Q: What surface of the target does the binder cover?

A: A mostly helical face of a restriction endonuclease, where a hydrophobic patch lies beside polar and charged side chains. The binder is a nanobody. All structures and binding effects here are computed, not measured.

Q: These are the sequences, numbered sequentially rather than by an antibody scheme.

Target: MFNTLIATAGEHRRELIELREDIQNVERKLCWHHRRISILEGDTPTDQVRASIAAMTWQTFERHVADLLRRDGCTDVVVRQARTDRGIDITGRAADGRSVAVQCKNRTGRVSVPSAEIQKFAGAARAIGQVDIALSVATCNFSSEAQAIADLSGVITVNRDELEAWSAGARLKALR

Starting nanobody: EVQLVESGGGLVQAGGSLRLSCVASGILPADALLAWYRQPPGNERDWVATIRLGRAYYADSVKGRFTVSRDNAKNTLYLQMNSLEPEDTATYYCWDIDNDIWGQGTLVTVSS

The first mutant combines p.Ala30Ser and p.Leu33Pro in CDR1. Ala30 has no steady contact, while Leu33 rests on target Leu152 and Ser153. Does the pair make the binder stick better?

A: No, predicted binding is far worse, with no reliable placement on the target. Proline may cost hydrophobic contact and strain the backbone, though the swaps are not separated. The starting nanobody remains the working design.

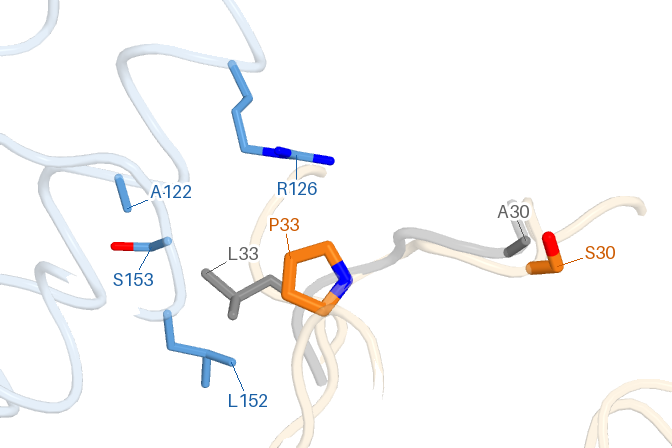
p.Leu33Pro and p.Ala30Ser overlaid on the earlier pose near target Leu152 and Ser153, with old side chains gray, new ones orange and target residues blue. Each close-up shows one of several predicted models, with close polar atoms joined by dashes; a bond that most other predictions lack is treated as absent in the text.

Q: Binder Leu53 in CDR2 has no lasting contact, and Asp98 in CDR3 forms a salt bridge with target Arg126. Does binding get worse or better with p.Leu53Arg and p.Asp98Asn?

A: Much worse, the prediction says, and no dependable pose emerges. Losing an acid while adding a base may be unfavorable near the target's arginine.

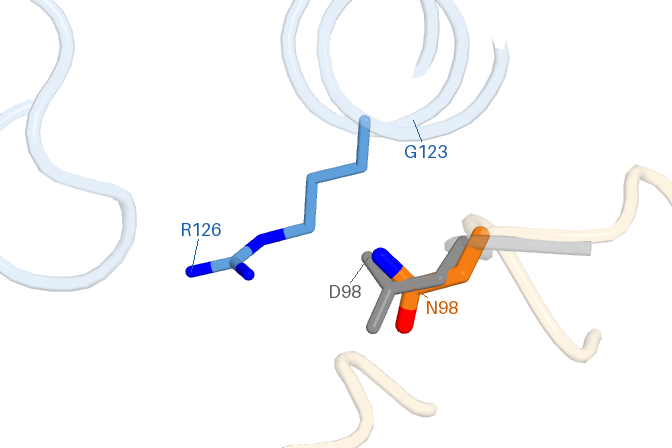
p.Asp98Asn beside target Gly123 and Arg126.

Q: Binder Arg52 and Arg55 in CDR2 both lean on target Leu152. Arg52 also hydrogen-bonds to its backbone and sits near the like charge of target Arg126. Do p.Arg52Leu and p.Arg55Tyr leave binding unchanged?

A: No, predicted binding drops sharply and the pose becomes uncertain. Leucine removes the repulsion but cannot make that side-chain hydrogen bond, which may matter more.

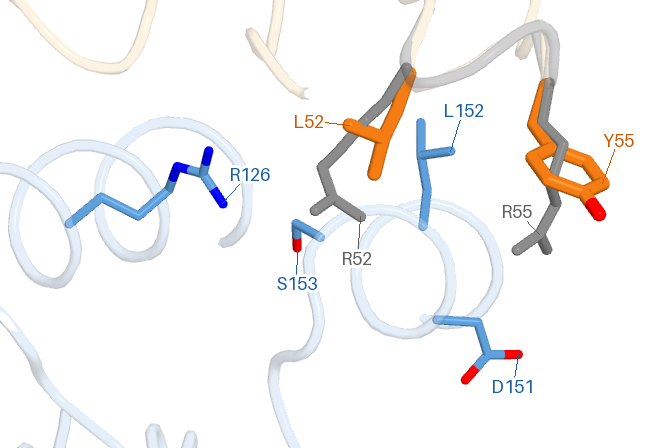
p.Arg52Leu and p.Arg55Tyr overlaid on the earlier pose near target Arg126 and Leu152.

Q: Would p.Leu33Ile with p.Ile51Val disrupt binding? Binder Leu33 meets target Leu152 and Ser153, and Ile51 in CDR2 only grazes Leu152.

A: Yes, predicted binding is severely disrupted, leaving no trustworthy pose. Both swaps are conservative, and the contacts do not explain so large a loss.

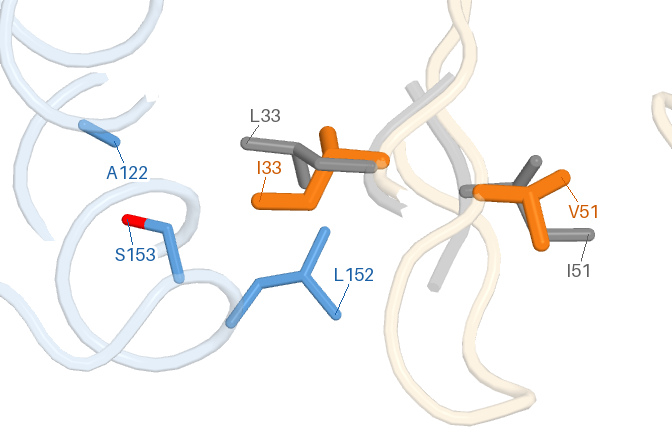
p.Leu33Ile and p.Ile51Val overlaid on the earlier pose near target Leu152 and Ser153.

Q: Binder Arg55 lies against target Leu152, and Tyr57, also in CDR2, covers Ala148, Ile149 and Leu152. Evaluate the effect of p.Arg55His and p.Tyr57Leu on affinity.

A: Predicted affinity increases greatly. His55 just brushes Leu152, while Leu57 keeps all three contacts. An aliphatic side chain may suit this nonpolar patch better, or shedding a positive charge may help. Both swaps enter the working design.

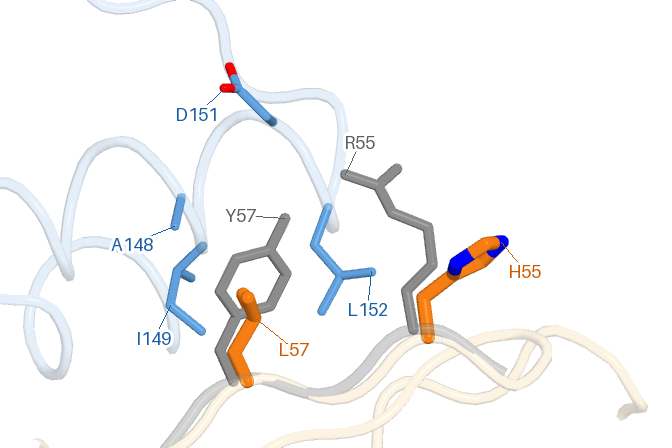
p.Tyr57Leu and p.Arg55His by target Ala148, Ile149 and Leu152.

Q: Binder Leu33 now rests on target Ser153, and Ile97 in CDR3 on Gln119. Do p.Leu33Phe and p.Ile97Gln make the association less stable?

A: Yes, far less stable in the prediction, with no credible pose. Phenylalanine may crowd the site, or glutamine may be a poor substitute for a nonpolar contact.

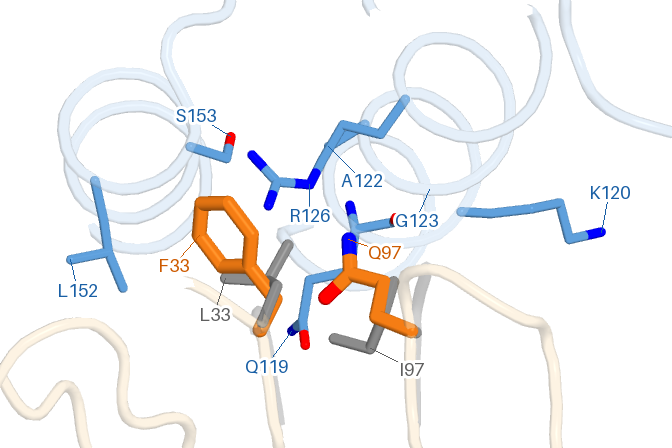
p.Leu33Phe and p.Ile97Gln overlaid on the earlier pose near target Gln119, Leu152 and Ser153.

Q: In CDR3, Trp95 lies against target Gln119 and Lys120, and Asp98 pairs with Arg126. Do p.Trp95Tyr and p.Asp98Glu improve binding?

A: No, predicted binding is much worse, and the binder cannot be placed with confidence. Glutamate keeps the charge, so its extra length or the smaller ring at 95 may be responsible.

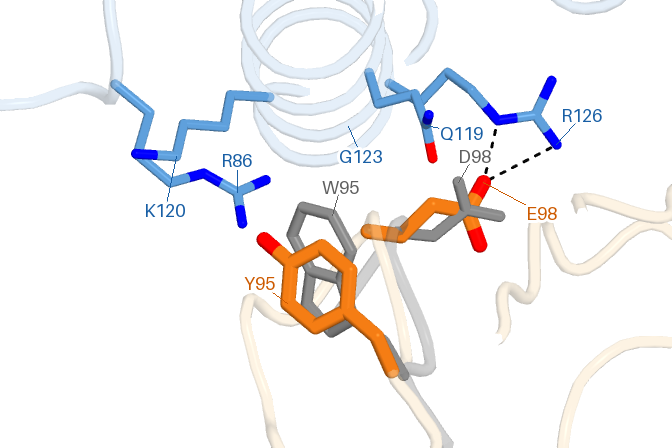
p.Asp98Glu and p.Trp95Tyr near target Gln119, Lys120 and Arg126.

Q: Binder Arg52 still touches target Leu152 and bonds to its backbone, near Arg126, while Leu53 has no steady partner. Is binding worse or better with p.Arg52Asn and p.Leu53Thr?

A: Worse, most likely. In the model, Asn52 keeps touching Leu152 and Thr53 finds no partner. The repulsion disappears, but so does the hydrogen bond, perhaps because asparagine is too short.

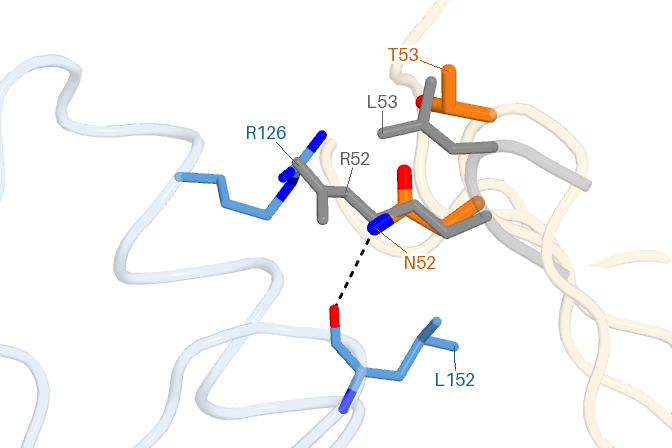
p.Arg52Asn and p.Leu53Thr near target Arg126 and Leu152.

Q: Thr50 in CDR2 hydrogen-bonds to target Gln119 and touches Ile149. Does p.Thr50Glu leave binding unchanged?

A: No, predicted binding falls steeply, without a reliable pose. A longer, charged side chain probably fits badly where a small polar one meets a hydrophobic neighbor.

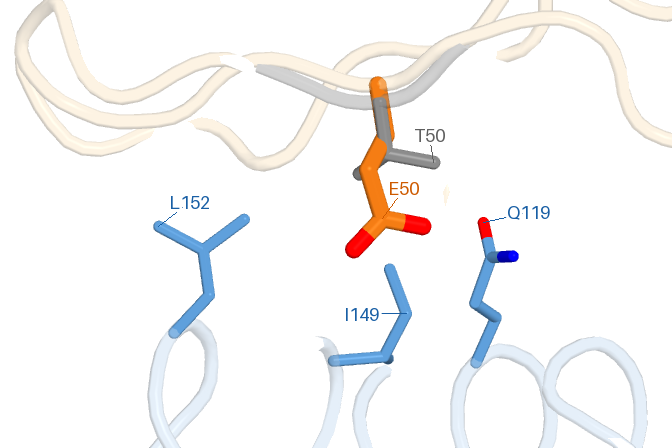
p.Thr50Glu overlaid on the earlier pose near target Gln119, Ile149 and Leu152.

Q: Binder Asp98 still lies against target Arg126 and forms its salt bridge. Would p.Asp98Tyr disrupt binding?

A: No, it enhances predicted binding and joins the working design. Tyr98 contacts both Ala122 and Arg126. Elsewhere, binder Trp47 gains contact with target Ser115, while binder Asp31 loses a backbone hydrogen bond to Arg126. The ring's broad surface, which neither asparagine nor glutamate offers, plausibly outweighs the lost salt bridge.

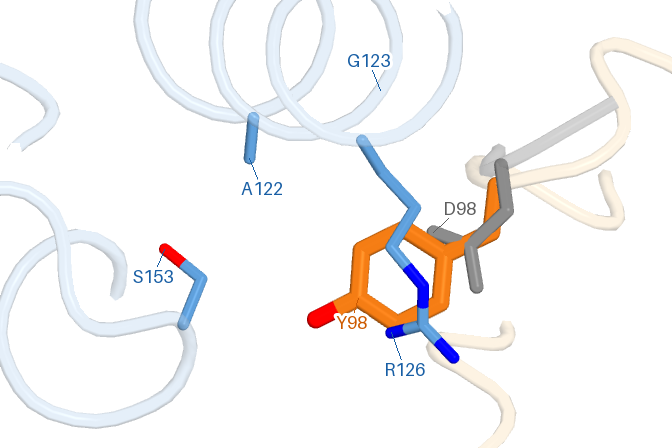
p.Asp98Tyr beside target Ala122 and Arg126.

Q: Binder Leu57 covers target Ala148, Ile149 and Leu152. What does p.Leu57Asn do to affinity?

A: Predicted affinity decreases greatly, and no convincing pose remains. Asparagine is similar in size but polar, so this patch probably needs a hydrophobic partner.

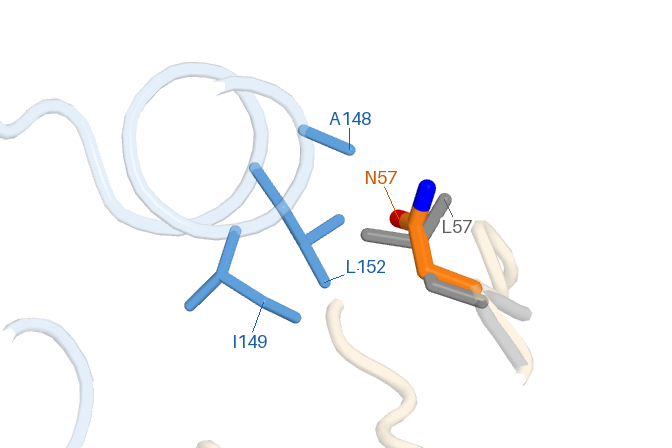
p.Leu57Asn by target Ala148, Ile149 and Leu152.

Q: Binder Arg52 now simply leans on target Leu152, and Ile97 on Gln119. Do p.Arg52Leu and p.Ile97Leu destabilize the association?

A: Yes, the predicted association is far less stable and its geometry uncertain. Arg52 has no backbone bond to lose here, so that bond cannot be the whole explanation. Side-chain shape at either position may count.

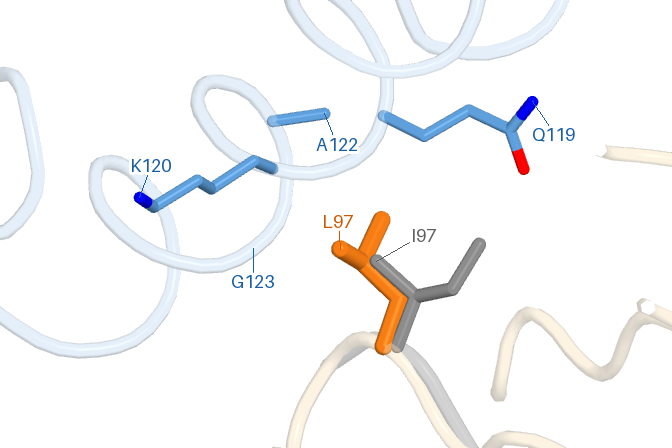
p.Ile97Leu overlaid on the earlier pose near target Gln119 and Lys120.

Q: Binder Ala35 makes glancing contact with target Gln119, and Leu57 sits on the hydrophobic patch. Do p.Ala35Lys and p.Leu57Pro make the binder stick better?

A: No, predicted binding is far worse, with no dependable placement. Lysine may lack room, and proline may distort CDR2.

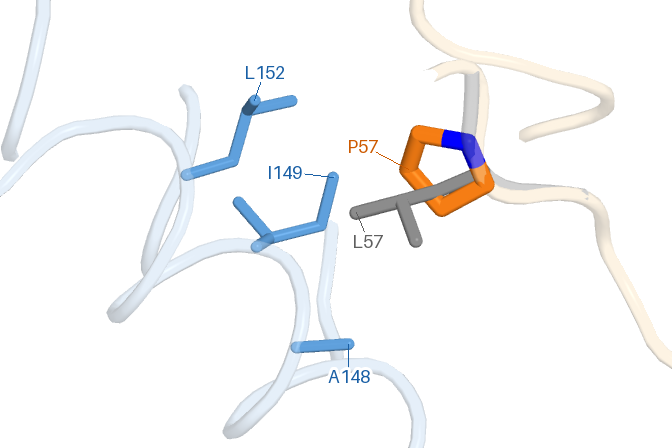
p.Leu57Pro overlaid on the earlier pose near target Ala148, Ile149 and Leu152.

Q: Binder Leu57 touches target Ala148, Ile149 and Leu152, while Tyr58 skims Glu145. Does binding get worse or better with p.Leu57Val and p.Tyr58His?

A: Better, according to the prediction, and the working design takes both. Val57 keeps Ala148 and Ile149 but gives up Leu152, and His58 still only skims Glu145. Binder Thr50 now reaches Leu152, and binder Asp60 settles against Glu145. Smaller side chains may allow closer seating, though neither swap can be credited alone.

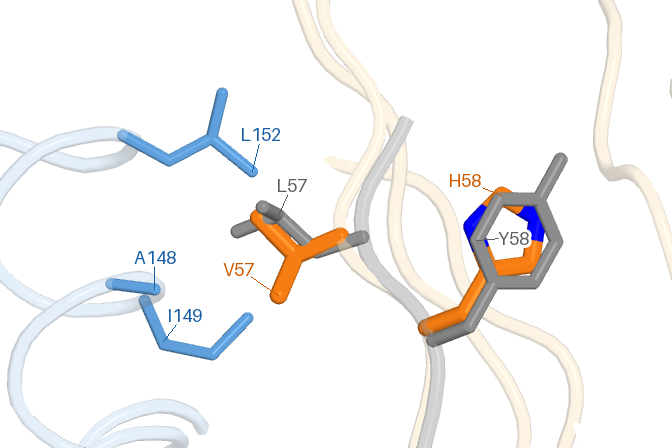
p.Leu57Val and p.Tyr58His near target Ala148, Ile149 and Leu152.

Q: Binder Leu33 contacts target Leu152 and Ser153, and Val57 contacts Ala148 and Ile149. Do p.Leu33Ser and p.Val57Trp leave binding unchanged?

A: No, predicted binding goes far down, with no reliable pose. Serine offers little nonpolar surface, and tryptophan may be too bulky.

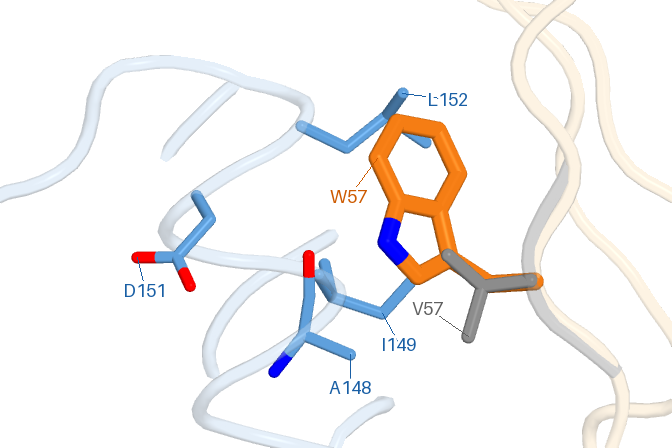
p.Val57Trp overlaid on the earlier pose near target Ala148, Ile149 and Leu152.

Q: Which design comes out best?

A: The one carrying p.Arg55His, p.Tyr57Val, p.Tyr58His and p.Asp98Tyr. Its modelled interface is confident, and its predicted binding is far better than the starting nanobody's.

Final nanobody: EVQLVESGGGLVQAGGSLRLSCVASGILPADALLAWYRQPPGNERDWVATIRLGHAVHADSVKGRFTVSRDNAKNTLYLQMNSLEPEDTATYYCWDIYNDIWGQGTLVTVSS

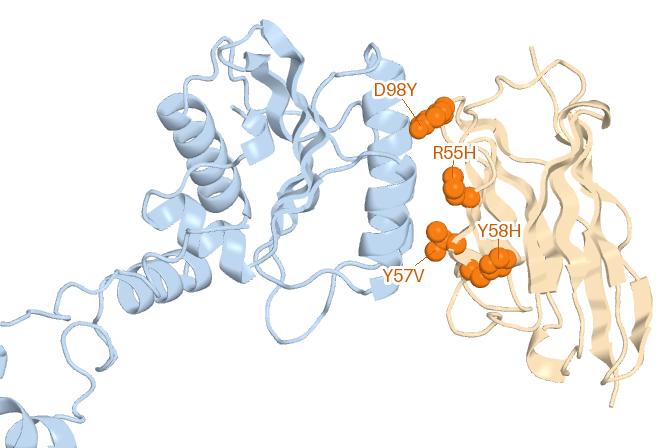
The final complex, with the target pale blue, the binder pale orange and side chains that differ from the start as orange spheres.

Q: What does this target want from a binder?

A: The predictions favor a compact hydrophobic side chain, valine or leucine, at binder position 57 against target Ala148 and Ile149. They also favor tyrosine at 98 against Ala122 and Arg126, and small, polar threonine at 50 bonding to Gln119.

Binder Leu33 and Arg52 against target Leu152, and Trp95 and Ile97 against Gln119, look worth keeping, although they change only in paired swaps. The histidines at 55 and 58 likewise arrive only in pairs. The modelled interface also rests on binder Tyr37, Trp47 and Asp60, and on salt bridges from binder Asp31 to target Arg126 and binder Asp100 to target Arg86, all untested by swaps.

The predictions argue against glutamate at 50 and asparagine at 57 and, less directly, against proline or tryptophan at 57 and lysine at 35.